# Shaping a nanobody against a sensory transduction regulator

A glutamate lies among isoleucine-rich strands on the target, a sensory transduction regulator from Flavobacteriales, putting a negative charge beside a water-avoiding surface. The binder is a nanobody that faces this site with its three loops, CDR1, CDR2 and CDR3. All structures and shifts in binding here come from computation, not experiment.

The target sequence: MRNQIFRTVKEWLLDYEFNITLEDEAQRILIIEKESNGIKNMILIISDSILIMEQFLFEIKNPSEKIFLRLLQKNRDIVHGAFALDGTGRRVIFRDTLPTDNMAQNEVMASINSLGILVGEFTTEMLEMSK

The starting nanobody: EVQLVESGGGLVQAGGSLRLSCAASGFTISHFDMDWYRQAPGKQRVVVASISVDGSIQYSNSVKGRFTISRDNAKNTVYLQMNSLKPEDTAVYYCAAILDSIDHYVLTYWGQGTQVTVSS

A model of the two together, with the target as the first chain:
Amino acid sequence: MRNQIFRTVKEWLLDYEFNITLEDEAQRILIIEKESNGIKNMILIISDSILIMEQFLFEIKNPSEKIFLRLLQKNRDIVHGAFALDGTGRRVIFRDTLPTDNMAQNEVMASINSLGILVGEFTTEMLEMSK
Amino acid sequence: EVQLVESGGGLVQAGGSLRLSCAASGFTISHFDMDWYRQAPGKQRVVVASISVDGSIQYSNSVKGRFTISRDNAKNTVYLQMNSLKPEDTAVYYCAAILDSIDHYVLTYWGQGTQVTVSS
């Protein structure tokens, strides 16, 4: 049931001590943070069949083929999720999705942890691209 | 429950000033783009000022130089300082909090509005 999935995901996030900065069950959205783990304003959208996790990372100041190539190449090293661009082509977002059928706590946490690792490993390059 | 509450509206003479406040509860504004809209009688609701998460600010041409948007994330509040008010600024002013997902899912929370009336 869709409401049960929402509440289950919420409980898993609380078990891992994330701060929930927005909870809107009617709109099927959670927003979480745990800055020590690199999680800041991560949006979870819980639809009938899919959980979407996304977090804005940075804005590209001077878009170029070189930057986009590097982001695509780095996607090969990300175990769960990937970089995506918003409609402007300048805002870089981490995004991952999971089917909700038989979704387990460890799968959700693996996706979130993947972002934490990415932030830790790629911070210097993200800073350079945002200049 | 998610809520935005505007305050600070009222009646003011042309050339005067008002400061609107928008207090948020049930969520943290620090990670939302925040807009002020206005709706004059018989008109469509239009944006007049925007402040993004990164602090970038945009104004409509009709208010540029006269209005200042700001945010105080610690107080969970957004402000609109309105100076050199004109009768054309008469409208209901609305605060909005906007989260735009790359999956084209746009979450917008609206306040109830506050009336601003500028007399000549």
């Amino acid at each position: 049931m869709r409401n049960q999935i929402f509440r289950t995901v919420k409980e898993w996030l609380l078990d891992y001590e994330f701060n929930i900065t927005l909870e809107d069950e009617a709109q099927r959205i959670l927003i979480i943070e745990k800055e020590s783990n690199g999680i800041k304003n991560m949006i979870l959208i819980i639809s009938d069949s899919i959980l979407i996790m996304e977090q804005f990372l940075f804005e590209i100041k001077n878009p170029s083929e070189k930057i986009f190539l590097r982001l695509l190449q780095k996607n090969r090293d990300i175990v769960h999720g990937a970089f995506a661009l918003d409609g402007t082509g300048r805002r870089v977002i981490f995004r991952d999705t999971l089917p909700t059928d038989n979704m387990a706590q460890n799968e959700v946490m693996a996706s979130i942890n993947s972002l934490g690792i990415l932030v830790g490993e790629f911070t210097t390059e993200m800073l350079e691209m945002s200049k | 429950e998610v809520q935005l509450v505007e305050s600070g509206g009222g009646l003011v003479q042309a050339g005067g000033s008002l400061r609107l406040s928008c207090a948020a509860s049930g969520f943290t504004i620090s990670h939302f783009d925040m807009d002020w809209y206005r709706q004059a009688p018989g008109k469509q609701r239009v944006v007049v000022a925007s402040i993004s998460v990164d602090g970038s600010i945009q104004y409509s041409n009709s208010v540029k130089g006269r209005f200042t948007i700001s945010r105080d994330n610690a107080k969970n509040t957004v402000y609109l300082q309105m100076n050199s008010l004109k009768p054309e600024d008469t409208a209901v002013y609305y605060c909005a909090a906007i989260l735009d997902s790359i999956d084209h899912y746009v979450l917008t929370y609206w306040g109830q509005g506050t009336q601003v009336t500028v007399s000549s």

Numbering runs sequentially along each chain rather than by an antibody scheme. At the start, CDR1 meets target L22, I31 and N41, CDR2 lies near target E59, and CDR3 crosses the isoleucines to reach that glutamate, target E54. Every change is in the binder, and each step is built on and compared with the best design so far.

## The loops across the strands

What happens when S101F and Y105T enter CDR3 together?

The predicted effect is negative, and the starting design stays. Binder S101 hydrogen-bonds to target E54, while binder Y105 bonds to target Q27 and rests on I29 and I45. The variant cannot be placed reliably, so its contacts are unknown and neither change can be singled out.

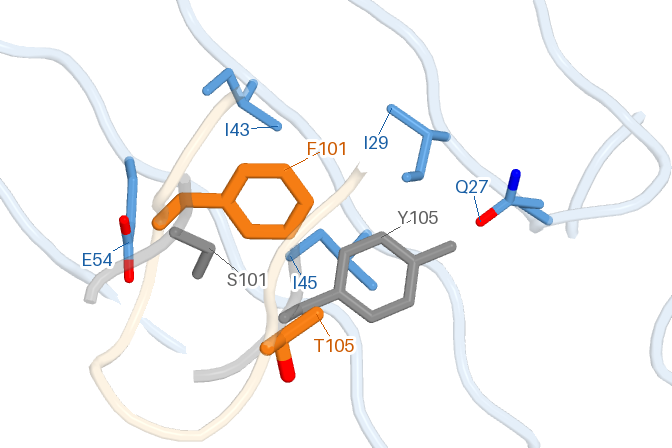
S101F and Y105T, with old side chains in gray, new ones in orange, and target Q27, I29, I43, I45 and E54 in blue. Throughout, dashed lines are the polar contacts of just the one model drawn; the discussion ignores those that don't recur across predictions.

How does the design respond to D54V in CDR2 and D100F in CDR3?

The pair has a positive predicted effect and is carried forward. Binder D54 sits near the like charge of target E59, whereas valine lies against target F56 and E59. Binder F100 only grazes target I43, D86 and R91, where aspartate has no lasting contact. Binder V53 also reaches target F56, and binder D33 forms a salt bridge with target R91, though some packing elsewhere is lost. Trading repulsion for nonpolar contact plausibly helps.

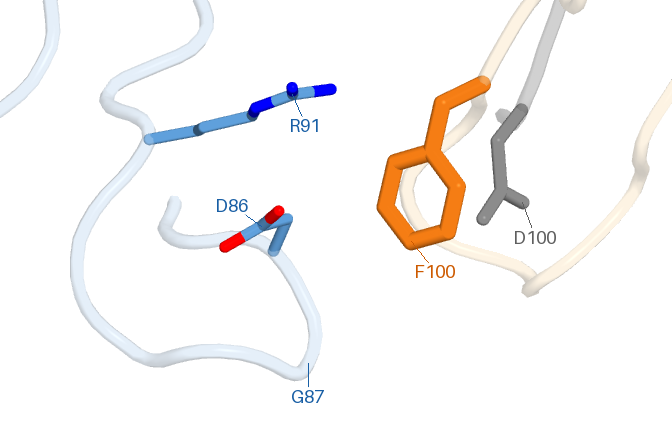
D100F beside target D86, G87 and R91.

What comes of changing all three loops with H31A, S52D and V106I?

The predicted effect is positive, and all three are kept. Binder A31 gives up histidine's hydrogen bond to target N41 but fits against target I31 and N41. Binder D52 turns a faint contact with target R91 into a salt bridge, despite nearby target E59. Binder I106 reaches target I29 and I45, which the shorter valine does not steadily touch. Any of these may contribute.

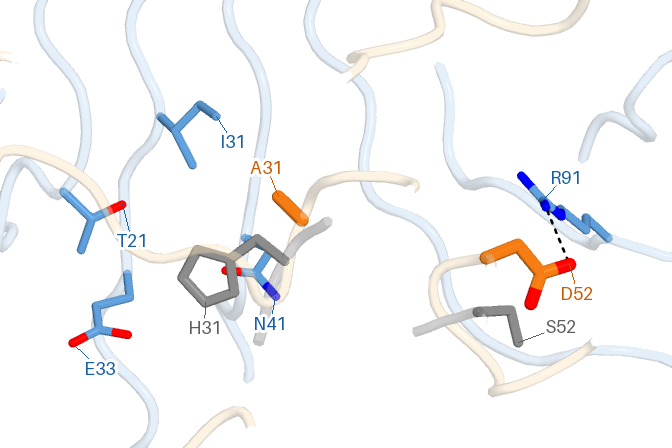
H31A and S52D with target T21, I31, E33, N41 and R91.

## The CDR3 and CDR1 contacts

How do I102T and Y109R fare in CDR3?

Their predicted effect is strongly negative, so both are dropped. Binder T102 hydrogen-bonds to target E54 but loses isoleucine's packing against target I93 and R95. Binder Y109 rests on target L22 and hydrogen-bonds to D24, whereas arginine offers only a salt bridge to that aspartate. The new polar contacts apparently fail to repay the losses at one or both positions.

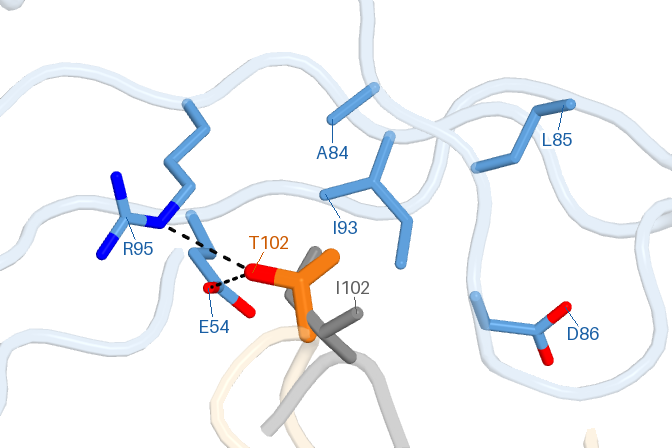
I102T among target E54, D86, I93 and R95.

What do A31S in CDR1 and H104K in CDR3 do?

This step comes out negative in the prediction and is set aside. Like alanine, binder S31 touches target I31 and N41, and neither residue at binder position 104 holds a contact. The contacts leave the result unexplained.

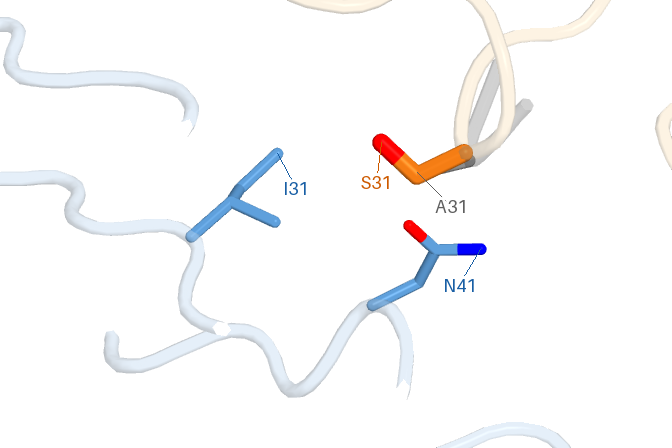
A31S next to target I31 and N41.

Where does combining S30K, D103E and I106M lead?

It leads to a negative predicted effect, and the best design so far stands. Binder K30 exchanges a hydrogen bond to target N41 for a salt bridge with target E33. Binder E103 pairs with target R95 and touches I52, where aspartate now only skims target G87. Binder M106, however, loses target I29 and I45. Exposed salt bridges often earn little against competition from water, perhaps too little to replace that packing.

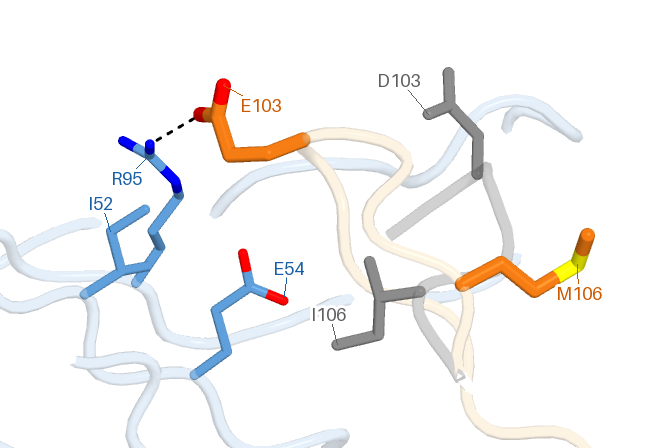
D103E and I106M near target I52, E54 and R95, with the old binder laid onto the new pose.

What if D103E comes with Y109I instead?

Again the predicted effect is negative, and neither is adopted. Binder E103 only brushes target R95. Binder I109 keeps neither of tyrosine's contacts with target L22 and D24, and nearby binder L107 comes away from target Q27 and I29. This suggests that the tyrosine helps seat this end of CDR3.

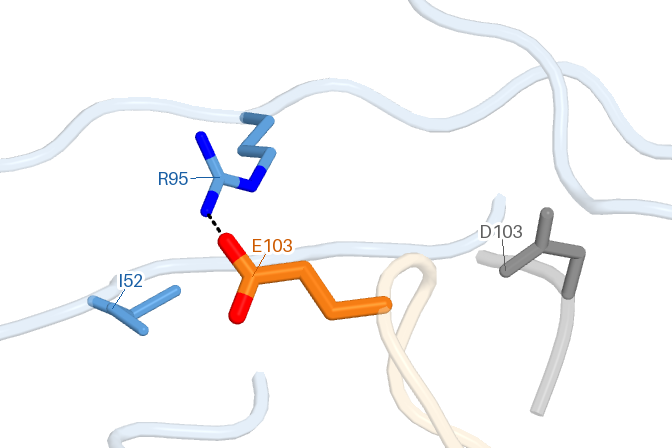
D103E near target I52 and R95, with the old binder overlaid on the new pose.

What follows from F27M, S56T and Y109W, one in each loop?

A large negative effect is predicted, and the changes are discarded. Binder M27 still meets target L22, binder W109 retains target L22 and D24, and binder T56 gains only a faint touch on target E59. Elsewhere, binder S30 loses its bond to target N41, while binder L99 and I106 leave target I31 and I29 respectively. Altered shapes around target L22 may shift the loops, even though binder V2 and F32 gain contact there.

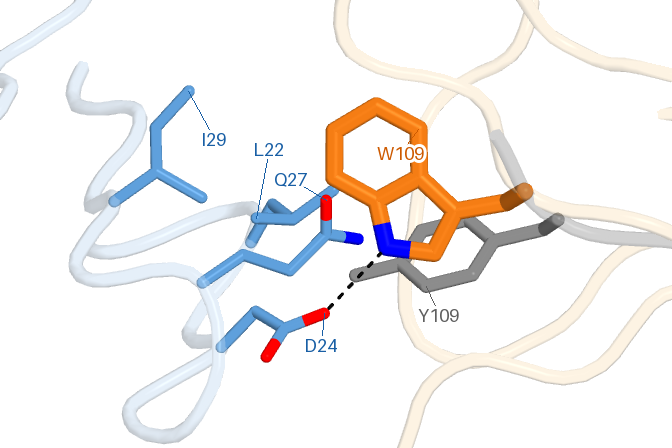
Y109W with target L22, D24, Q27 and I29.

## CDR2 and the middle of CDR3

How does the design take V53I and Y105P?

The predicted effect is positive, making this the best design so far. Binder I53 lies against target F56, as valine does. Binder Y105 has no stable contact by this stage, and proline makes none. The salt bridge from binder D33 to target R91 disappears, as does the close approach of binder D52 to target E59. Isoleucine may cover the aromatic ring better, or proline may stiffen CDR3, but the contacts do not settle it.

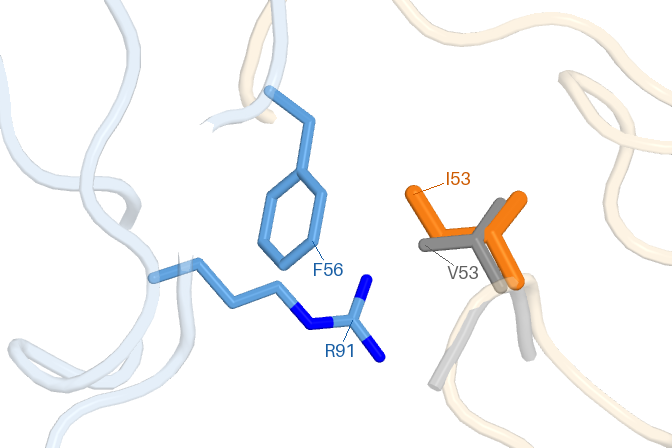
V53I beside target F56 and R91.

What is the result of S101H with I106V?

The pair is left behind, with a negative predicted effect. Binder H101 preserves serine's hydrogen bond to target E54 and adds contact with target I45 and I52. Binder V106 keeps target I29 but no longer reaches I45. Either the shorter reach at 106 or the added bulk at 101 could be responsible.

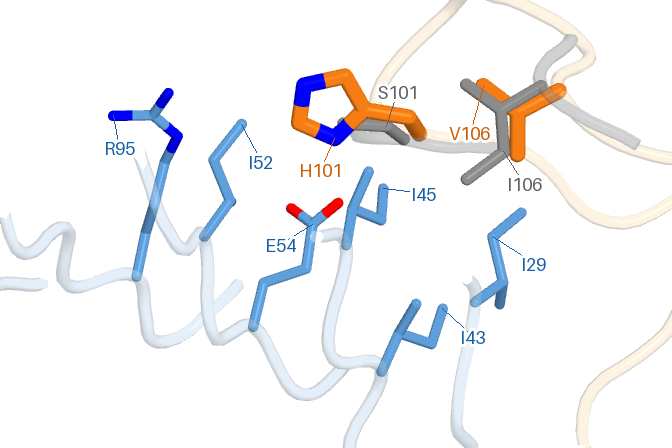
S101H and I106V among target I29, I45, I52 and E54.

## Around the rim and across the centre

What happens with F27R, V54L and L107I?

Together they have a negative predicted effect, and none is retained. Binder L54 keeps target F56 and E59, and binder I107 keeps target Q27 and I29. Binder R27 abandons phenylalanine's place on target L22 and scarcely reaches target N19. Losing that nonpolar contact is a plausible cost, although binder T28 moves onto the leucine.

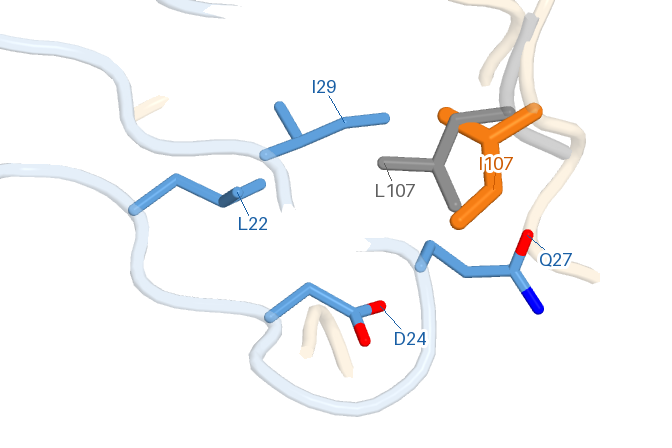
L107I with target L22, D24, Q27 and I29.

How do T28L and I102G compare with the best design so far?

The predicted effect is roughly neutral, so the design stays as it is. Binder L28 touches target T21, as threonine does. Binder I102 now rests on target D86, while glycine only grazes target E54 and D86. The side chain at 102 therefore seems dispensable here, unless the leucine offsets its loss.

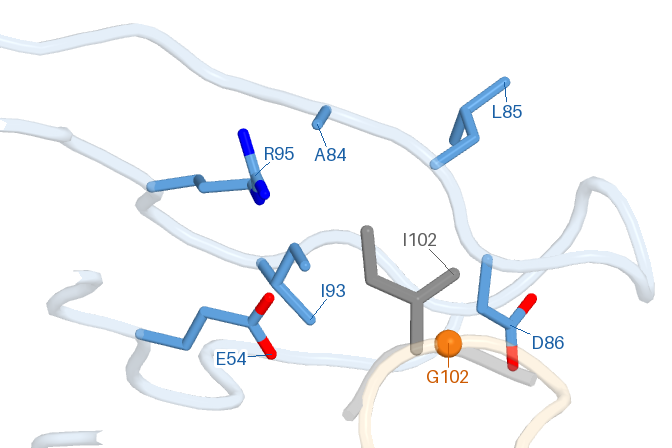
I102G among target E54, D86, I93 and R95.

What do V54W and S101R bring?

They bring a strongly negative predicted effect and are not kept. Binder W54 stays on target F56 but swaps target E59 for F58 and R91. Binder R101 replaces serine's hydrogen bond with a salt bridge to target E54, yet also approaches the positive charge of target R95. Repulsion, or the difficulty of fitting large side chains, may outweigh the added contacts.

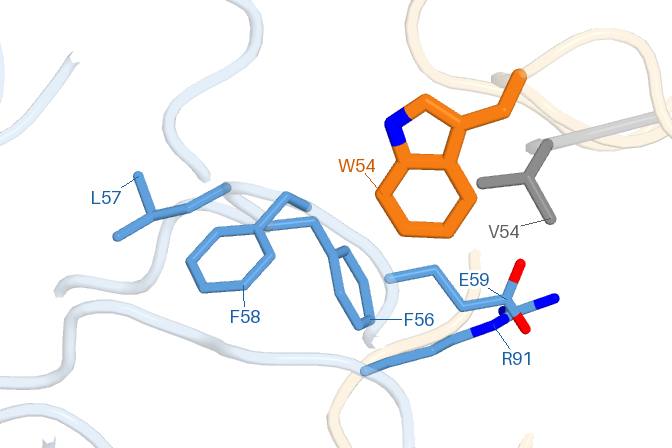
V54W beside target F56, F58, E59 and R91.

How does the combination of F27Y, T28I and D103G perform?

Its predicted effect is negative, leaving the design unchanged. Binder Y27 remains on target L22, and binder I28 adds a backbone hydrogen bond with target T21. Binder D103 by now lies against target D86, despite their like charges, and bonds to the backbone of target G87. Glycine hardly touches either, and binder I102 also leaves target D86, so a looser CDR3 is one possible cause.

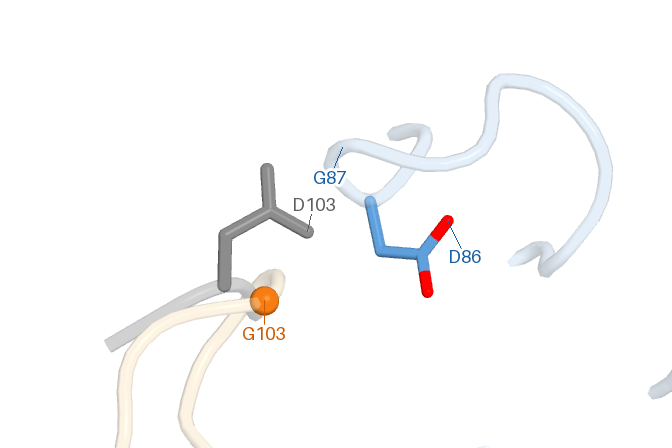
D103G next to target D86 and G87.

What about F32E in CDR1 with D103Y in CDR3?

The predicted effect is negative by a wide margin, and both are dropped. Binder F32 covers target I31, and binder D103 holds the target loop at D86 and G87. No dependable model of the variant complex emerges. A charge facing isoleucine and a bulky ring at that loop are both plausible liabilities, but neither is demonstrated.

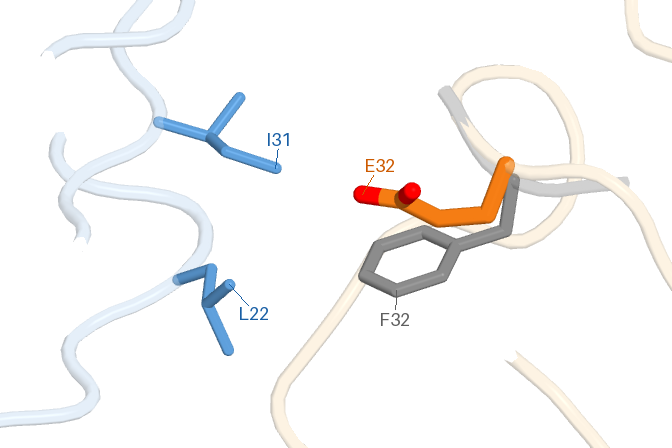
F32E near target L22 and I31, with the variant laid onto the earlier design's pose.

## What the target wants

The best design overall comes from the V53I and Y105P step, and also carries H31A, S52D, D54V, D100F and V106I. Its predicted binding is far better than the starting design's, and its interface is modelled with confidence.

Its sequence: EVQLVESGGGLVQAGGSLRLSCAASGFTISAFDMDWYRQAPGKQRVVVASIDIVGSIQYSNSVKGRFTISRDNAKNTVYLQMNSLKPEDTAVYYCAAILFSIDHPILTYWGQGTQVTVSS

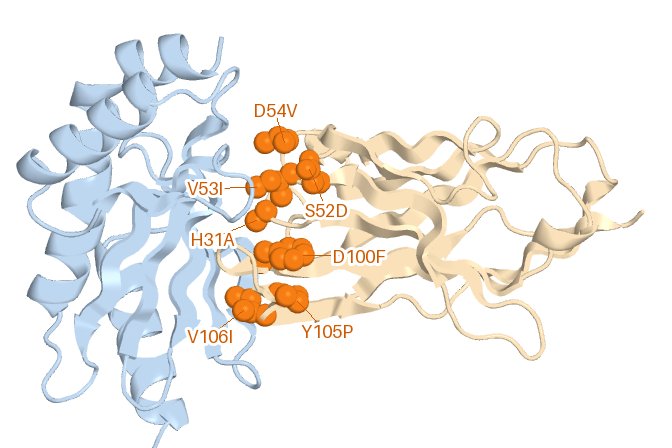
The whole final complex, with the target in pale blue, the binder in pale orange, and side chains that differ from the start as orange spheres.

Because changes always come in groups, preferences at single positions are inferences. The predictions favor nonpolar cover for the target's strands: binder F27 on target L22, binder F32 and L99 on target I31, and binder I106 and L107 around target I29. They also favor compact, branched side chains at binder positions 53 and 54 against target F56, and alanine at binder 31 beside target N41.

The favored polar contacts are specific. Binder D52 pairs with target R91, the small binder S101 bonds to target E54, and binder D103 bonds to the backbone of target G87. Binder Y109 serves both target L22 and D24 with its ring and hydroxyl.

The predictions argue against an acid or a bulky residue at binder 54, large side chains at 101, charges at 27 or 32, and replacing the residues at 103 or 109. An added salt bridge appears worthwhile only when the surrounding packing survives and the side chain fits.